Biochemist: The target is a LuxR C-terminal-related transcriptional regulator from Collinsella, possibly one domain of it: MNDQSFKNVPNDYKLSNREAEVLRLVVLGKSNQEIADELFLAVDTVKTHIHNILVKTEQQNRTTLILHFWKR

The starting antibody Fv, numbered sequentially along each chain: VH: EVQLVESGGGLVQPGGSLRLSCAASGFTDNSGSMHWVRQAPGKGLEWVASINLVIGRTSYADSVKGRFTISADTSKNTAYLQMNSLRAEDTAVYYCARSEYTELPDSDDFVKVGFPYWGQGTLVTVSS VL: DIQMTQSPSSLSASVGDRVTITCRASQSIGNALAWYQQKPGKAPKLLIYSASRLQSGVPSRFSGSRSGTDFTLTISSLQPEDFATYYCQQDYTNIITFGQGTKVEIK

A model of the two together, with the target as the first chain:
């Protein structure tokens, strides 16, 4: 369910395109710095995206976020 | 200064309806969920309903499902609880509360903070 | 729904005592547990979130811990202002539940 689940995620949770990119990298186990480097963002911008992803997906934390979207 | 203020409580007959409001101020964004929690006289806390302010998703306790509707008008920073088919056991102080996430020191993570913000409560009495 | 069983329902203790209150979840909730203090006529006040993290402005005599599905609030040296009712809360899912409460009385 991995790649197809991610393709459907923005519509279900109202994620922006950038938030969906960040979510994909979080699920792949990337650190905030690695995500920042890969997407050419400041680390604080990545943190803002992760906060917004958690709010929109209603997950507890990074770990449950990964588990939720891995199984979906 | 962050503040939540409930209004709309009062005396209502069984089977009646009432609409509660929760006005929020001092928040810089809508990055959280609003919740209603009630407390019957001399009893504990009971969660009633929640709304995600960003995506609009709602959830309800079984005791109120089908009778109560939570909503929000983010342009007015206000959440509402429409209560229909009221029963005596709905008599309680109704609090609104707001949840948030906070960044953990020394990690790449955020966690839910529970409810760091509460209003003062508004009393609903359902009685003949 | 996830049931939160809180004990004891009430206790009496002296100023300076170590007080513990327990809360048990009916299933695994990880660290998705908060503790609240409520004084008569007031809204609840958040003390502990994420099982063990102290909320800003809360005295350090309050602490939280987890062992599996068992959660404990500890007051290391009870003060007169700690007379209150305490509640645990799980928010593991979008269906939120509270424990029944523990009333702490100062002898």
């Amino acid at each position: 369910m991995n790649d197809q689940s991610f393709k459907n995620v923005p519509n279900d949770y109202k994620l922006s395109n950038r938030e969906a990119e960040v979510l994909r990298l979080v699920v792949l186990g990337k650190s905030n710095q690695e995500i920042a480097d890969e997407l050419f963002l400041a680390v604080d911008t990545v943190k803002t995206h992760i906060h917004n992803i958690l709010v929109k997906t209603e997950q507890q934390n990074r770990t449950t976020l990964i588990l939720h979207f891995w199984k979906r | 200064e962050v503040q939540l203020v409930e209004s709309g409580g009062g005396l209502v007959q069984p089977g009646g309806s009432l609409r509660l409001s929760c006005a929020a101020s001092g928040f810089t964004d809508n990055s959280g969920s609003m919740h209603w929690v009630r407390q019957a006289p001399g009893k504990g806390l009971e969660w009633v309903a929640s709304i995600n302010l960003v995506i609009g998703r709602t959830s309800y306790a079984d005791s109120v499902k089908g009778r109560f509707t939570i909503s929000a008008d983010t342009s007015k920073n206000t959440a509402y609880l429409q209560m229909n088919s009221l029963r005596a056991e709905d008599t309680a102080v109704y609090y609104c509360a707001r949840s948030e996430y906070t960044e953990l020191p020394d990690s790449d993570d955020f966690v839910k903070v529970g409810f760091p913000y509460w209003g003062q409560g508004t009393l609903v009495t359902v009685s003949s | 729904d996830i049931q939160m069983t809180q004990s004891p329902s009430s206790l009496s203790a002296s100023v300076g005592d170590r007080v513990t209150i327990t809360c048990r979840a009916s299933q695994s909730i990880g660290n998705a547990l908060a503790w609240y203090q409520q004084k008569p006529g007031k809204a609840p006040k958040l003390l502990i979130y994420s099982a063990s993290r102290l909320q800003s402005g809360v005295p350090s005599r309050f602490s939280g811990s987890r062992s599996g599905t068992d959660f404990t609030l500890t007051i290391s040296s009870l003060q007169p202002e700690d007379f209150a009712t305490y509640y645990c809360q799980q928010d593991y899912t979008n269906i939120i539940t509270f424990g029944q409460g523990t009333k702490v009385e100062i002898k």

Structural biologist: Every structure and change in binding here is computed, not measured.

Biochemist: The first round is heavy Asn52→Arg/Tyr101→Ser. Asn52 hydrogen-bonds to target Val55 and Glu58; Tyr101 lies against target Leu54 and Val55 and bonds to the Leu54 and Gln59 backbones. Gain, loss or neutral for predicted binding?

Structural biologist: A large loss, with no reliable pose. Either swap could remove an anchor.

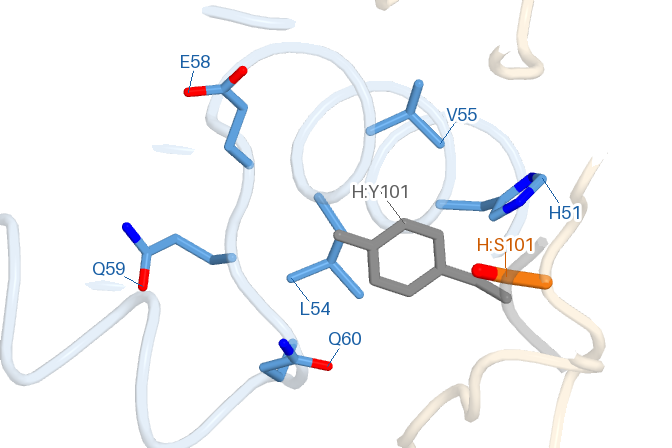
Heavy Tyr101→Ser near target Leu54 and Gln59, with the old side chain gray, the new orange and the target blue. Here and below, any dashes link polar atoms that lie close in one sampled model; a bond that most other predictions lack is treated as absent in the text.

Biochemist: Is heavy Tyr101→Ile/Asp108→Tyr/Phe110→Asn with light Asn94→Lys neutral? Besides Tyr101's contacts, Asp108 bonds to target Asn32 and Arg62, Phe110 covers target Lys47, Ile50, His51 and Leu54, and Asn94 bonds to target Glu58.

Structural biologist: No, it's predicted to be very detrimental, and no dependable complex emerges. Losing both rings probably strips away hydrophobic packing.

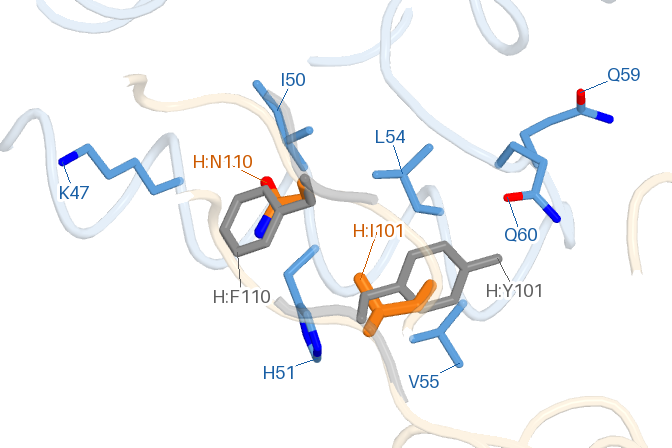
Heavy Phe110→Asn/Tyr101→Ile beside target His51 and Leu54.

Biochemist: Consider heavy Tyr101→Met/Asp109→Met/Val111→Gln/Lys112→Arg. The last three sit along target Gln60, Asn61 and Arg62, Val111 only lightly. Does it raise, lower or preserve binding?

Structural biologist: Lowers it, in the model. Gln111 and Arg112 add hydrogen bonds, but both methionines only pack. The backbone bonds made by Tyr101 and Asp109 may be missed.

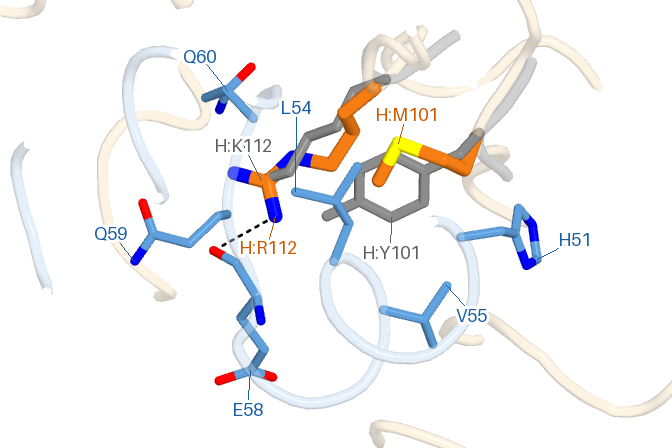
Heavy Tyr101→Met/Lys112→Arg near target Leu54 and Gln60.

Biochemist: Heavy Ser31 grazes target His51 and Val55, and Glu103 salt-bridges target Lys47. With Ser31→Ala/Glu103→Arg, is predicted binding tightened or loosened?

Structural biologist: Seemingly neither. Arg103 puts like charges together, but heavy Asp108 takes over the salt bridge, perhaps compensating.

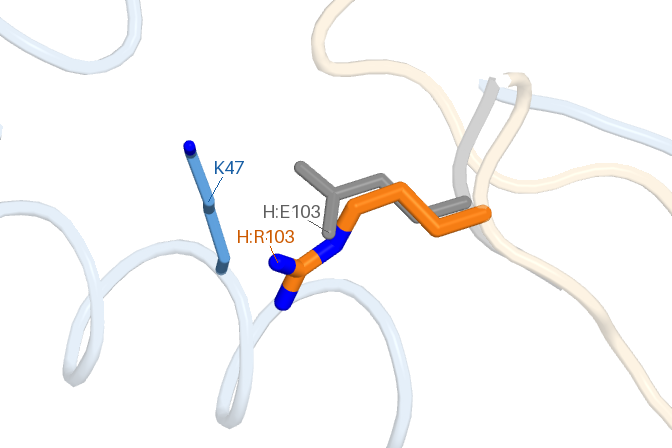
Heavy Glu103→Arg beside target Lys47.

Biochemist: How would you label heavy Ser31→Gly/Gly32→Ser/Asn52→Tyr? The first two brush target Val55, whose backbone Asn52 bonds to.

Structural biologist: A large predicted loss. Tyr52 rests against target Glu58 but makes neither of asparagine's hydrogen bonds, suggesting this spot needs a small polar side chain.

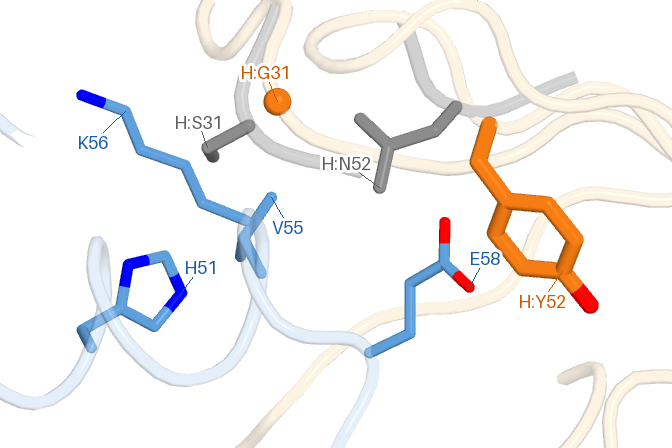
Heavy Asn52→Tyr/Ser31→Gly near target Val55 and Glu58.

Biochemist: Is heavy Ile55→Thr/Asp109→Glu/Phe110→Trp neutral? Ile55 touches target Lys14 and Lys56, Asp109 target Asn61 and Arg62, and Phe110 the helix from Lys47 to Leu54.

Structural biologist: No, it's predicted to be beneficial and becomes the reference. Thr55 keeps a backbone bond to target Lys14, and Glu109 still touches Arg62. Trp110 packs against target His51 and Leu54 and bonds to the Lys47 backbone. Its ring NH, which phenylalanine lacks, may explain the gain, though no swap is isolated.

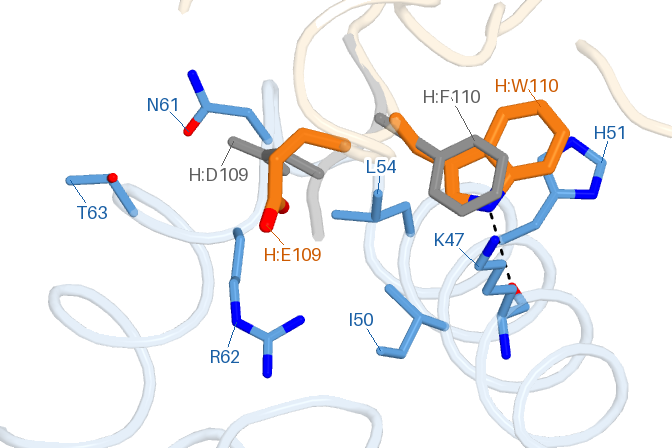
Heavy Phe110→Trp/Asp109→Glu near target Lys47, His51 and Arg62.

Biochemist: Consider heavy Ser31→Lys/Ser99→Asn. Ser31 hardly reaches the target, and Ser99 has no lasting contact. What happens to binding?

Structural biologist: The prediction raises it, so both carry forward. Lys31 lies along target His51 and Val55 and bonds to target Asn52. Asn99 stays out of contact, so lysine's reach is the likelier cause.

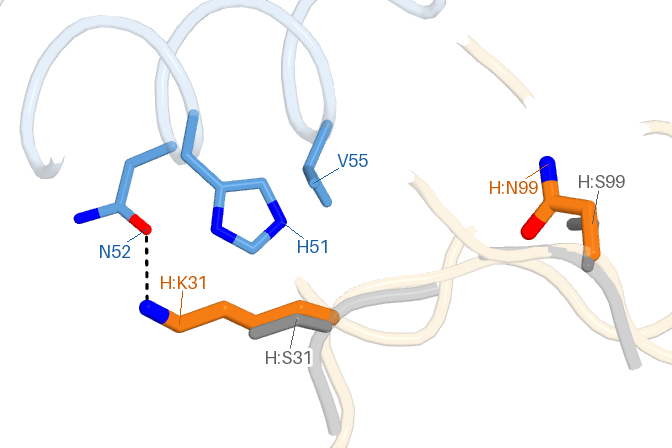
Heavy Ser31→Lys/Ser99→Asn, with target His51, Asn52 and Val55.

Biochemist: Heavy Lys31, Tyr101 and Trp110 hold the target helix around His51, and Lys112 holds target Glu58 and Gln60. With Lys31→Ser/Tyr101→Phe/Trp110→Tyr/Lys112→Arg, is binding tighter or looser?

Structural biologist: Looser, by the look of the model. Arg112 keeps its contacts, but the other three all lose their hydrogen bonds. Ring packing alone apparently isn't enough.

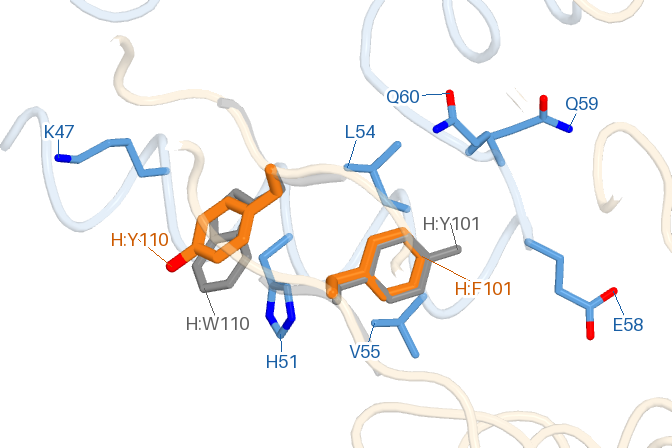
Heavy Tyr101→Phe/Trp110→Tyr near target Lys47, His51 and Leu54.

Biochemist: Neither light Gly30 nor Asp91 steadily touches the target in the reference. Is Gly30→Leu/Asp91→Tyr a gain, a loss or neutral?

Structural biologist: Neutral, as predicted binding goes. Leu30 skims target Thr64 and Leu67, while Tyr91 packs against Gln60 and bonds to it through its own backbone. Light Tyr92 leaves target Thr64, possibly offsetting that.

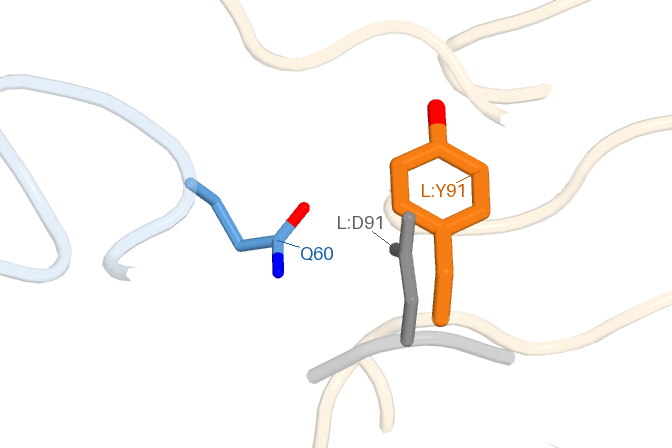
Light Asp91→Tyr beside target Gln60.

Biochemist: Is heavy Glu103→Phe with light Asp91→Tyr neutral? Glu103 now only grazes target Lys47, and Asp91 has no firm partner.

Structural biologist: Yes, neutral in the prediction. Phe103 packs against target Lys47 and Tyr91 against Gln60, but heavy Glu109 loses a salt bridge to target Arg62, so the changes may cancel.

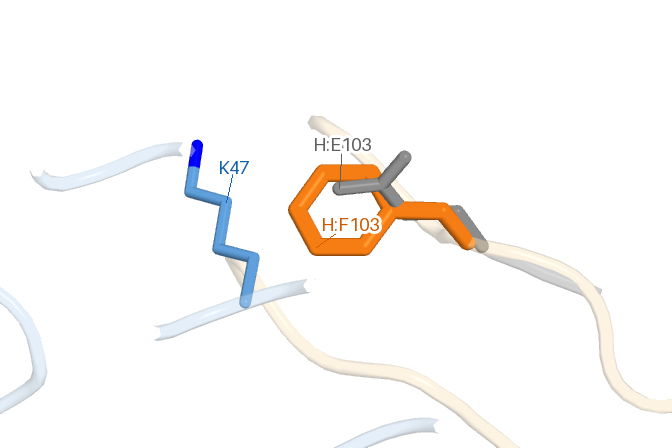
Heavy Glu103→Phe beside target Lys47.

Biochemist: Consider heavy Gly32→Asn/Tyr101→Phe. Gly32 brushes target Val55; Tyr101 bonds to the target's Leu54 and Gln59 backbones. Is predicted binding raised, lowered or preserved?

Structural biologist: Lowered. Heavy Asn32 adds no contact, and Phe101 keeps the packing without the bonds. That points to the hydroxyl, though replacing glycine could also cost something.

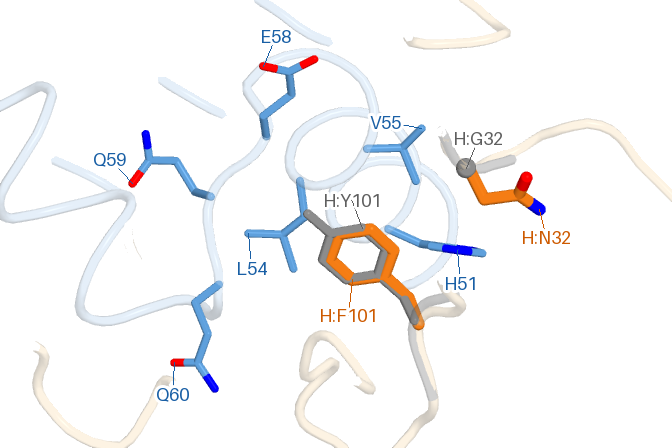
Heavy Tyr101→Phe/Gly32→Asn near target Leu54, Val55 and Gln59.

Biochemist: Heavy Thr55 touches target Lys14 and Lys56, and Lys112 target Glu58 and Gln60. Does Thr55→Ile/Lys112→Arg tighten or loosen binding?

Structural biologist: Neither, the model suggests. Ile55 adds contact with target Tyr13, and Arg112 mirrors lysine. Both positions bond through their own backbones, which may explain the tolerance.

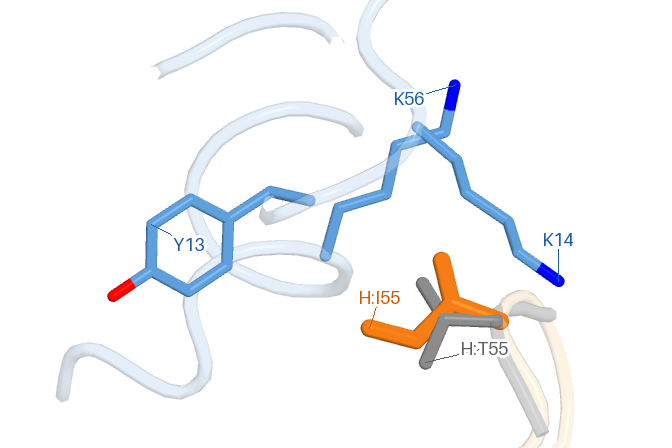
Heavy Thr55→Ile among target Tyr13, Lys14 and Lys56.

Biochemist: Label heavy Phe115→Leu with light Gly30→Leu/Asp91→Tyr. None of the old residues keeps hold of the target.

Structural biologist: Neutral, by prediction. The light swaps make their earlier contacts and Leu115 makes none, so it appears to matter little.

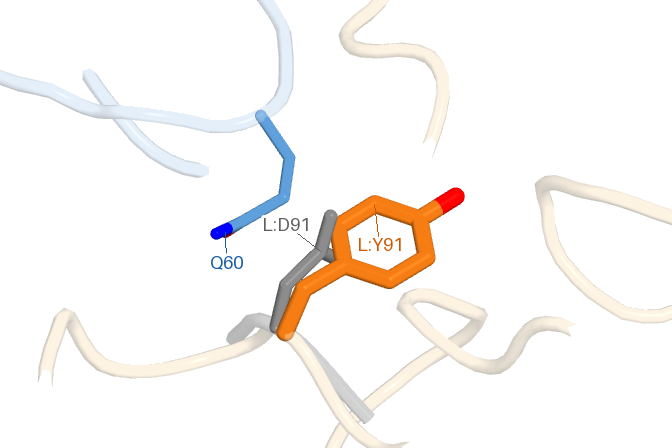
Light Asp91→Tyr next to target Gln60.

Biochemist: Is heavy Lys31→Arg/Ser33→Tyr/Arg57→Tyr neutral? Lys31 spans target His51, Asn52 and Val55, Ser33 grazes target Glu58, and Arg57 contacts target Asp12 and Tyr13.

Structural biologist: No, it's computed to be detrimental. Arg31 and Tyr57 keep their hydrogen bonds but lose their packing. Tyr33 reaches target Val55 and Glu58, while heavy Lys112 loses its Glu58 bond, perhaps through crowding.

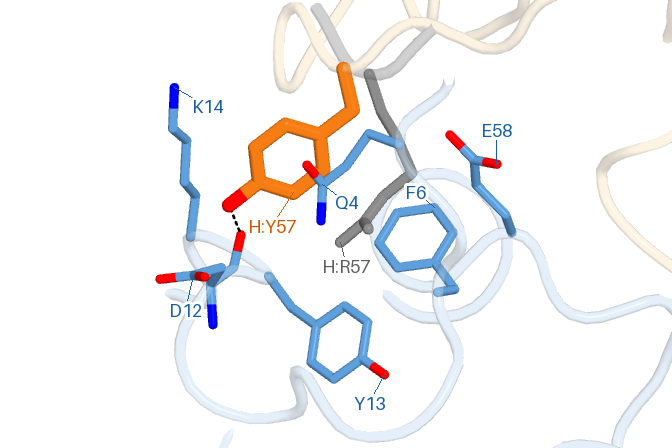
Heavy Arg57→Tyr near target Asp12 and Tyr13.

Biochemist: Consider heavy Glu103→Phe/Gly114→Pro with light Gly30→Leu/Asp91→Tyr. Of the old residues, only Glu103 even brushes the target, at Lys47. What does binding do?

Structural biologist: It rises in the prediction, making this the reference. Phe103 meets target Lys47, Leu30 skims Thr64 and Leu67, and light Tyr91 and Tyr92 both bond to target Gln60. Pro114 touches nothing but might stiffen CDR-H3. Alternatively, swaps that were neutral in pairs add up; the contacts don't settle it.

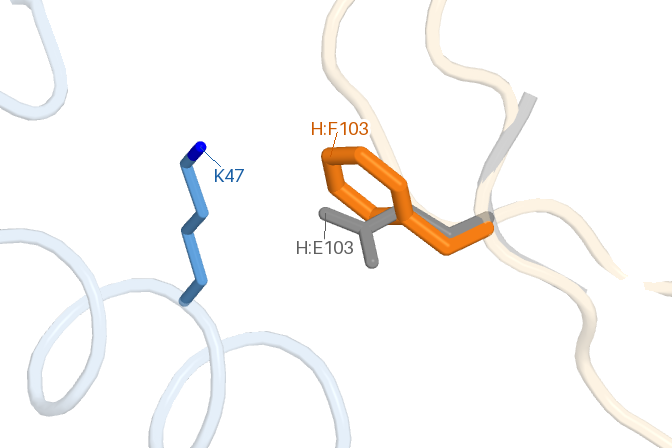
Heavy Glu103→Phe next to target Lys47.

Biochemist: With heavy Asn52→Glu/Tyr101→Arg/Asp108→Gly and light Tyr92→Ala, is binding tightened or loosened? Asn52 and Tyr101 bond around target Val55, Asp108 salt-bridges target Lys47, and Tyr92's backbone holds target Gln60.

Structural biologist: Greatly loosened, the model suggests, with no trustworthy pose. Disturbing heavy Asn52 and Tyr101 together is again the likely cause.

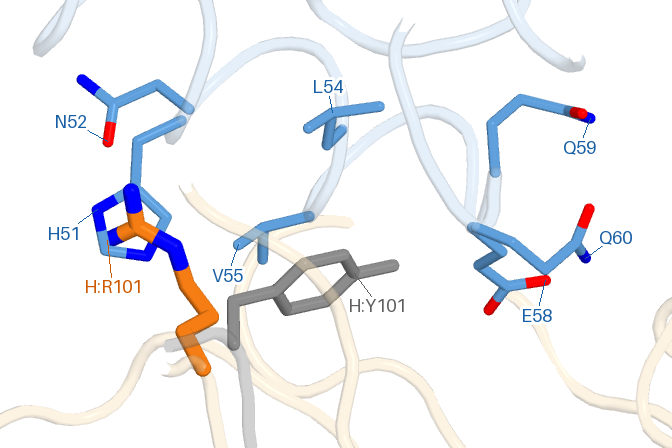
Heavy Tyr101→Arg, laid onto the reference's pose, near target Leu54 and Val55.

Biochemist: Heavy Asp108→Ser with light Tyr92→Phe changes those same partners of target Lys47 and Gln60. Gain, loss or neutral?

Structural biologist: Predicted neutral. Ser108 only skims target Asn32 and Lys47, so the salt bridge seems dispensable. Phe92 keeps the backbone bond, which needs no hydroxyl.

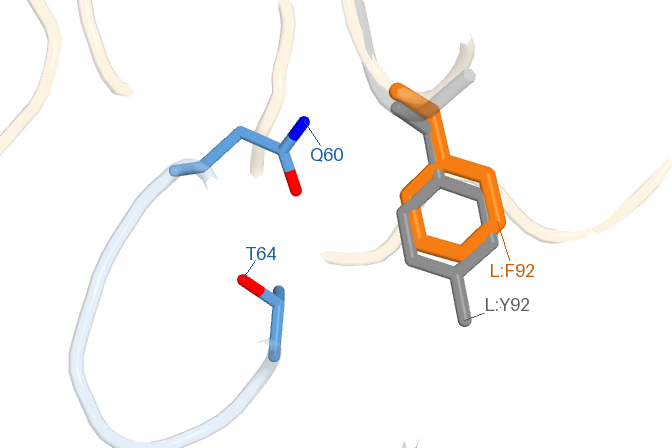
Light Tyr92→Phe near target Gln60 and Thr64.

Biochemist: Which design comes out best overall?

Structural biologist: The one carrying heavy Ser31→Lys/Ile55→Thr/Ser99→Asn/Glu103→Phe/Asp109→Glu/Phe110→Trp/Gly114→Pro and light Gly30→Leu/Asp91→Tyr. It is predicted to bind far better than the start, with a confidently modelled interface.

Its sequence: VH: EVQLVESGGGLVQPGGSLRLSCAASGFTDNKGSMHWVRQAPGKGLEWVASINLVTGRTSYADSVKGRFTISADTSKNTAYLQMNSLRAEDTAVYYCARNEYTFLPDSDEWVKVPFPYWGQGTLVTVSS VL: DIQMTQSPSSLSASVGDRVTITCRASQSILNALAWYQQKPGKAPKLLIYSASRLQSGVPSRFSGSRSGTDFTLTISSLQPEDFATYYCQQYYTNIITFGQGTKVEIK

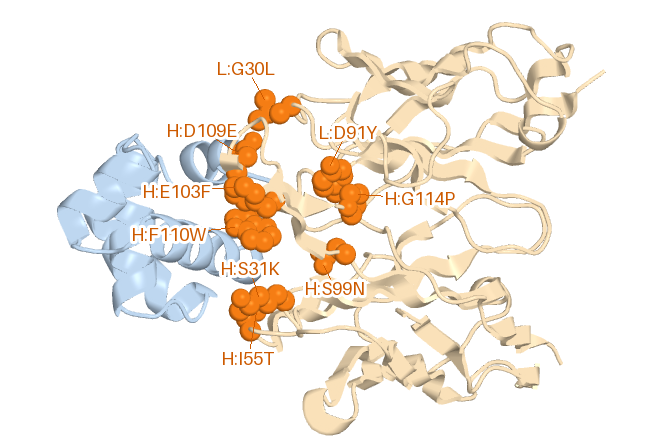
The whole final complex, with the target pale blue, the binder pale orange and changed side chains as orange spheres.

Biochemist: So what does this target want from a binder?

Structural biologist: The predictions favor side chains that both pack and hydrogen-bond along the target's Lys47 to Val55 helix: heavy Tyr101 with its hydroxyl, Trp110 with its ring NH, and the long Lys31. They favor compact, polar heavy Asn52 at target Val55 and Glu58, and backbone bonds to target Gln60 from heavy Lys112 and light Tyr91 and Tyr92.

There is latitude at heavy 55 (threonine or isoleucine) and 112 (lysine or arginine), and salt bridges to target Lys47 look optional. Avoid bulk or charge at heavy 52, and keep tyrosine at heavy 101: every variant altering either fares worse in the predictions, although always alongside other swaps.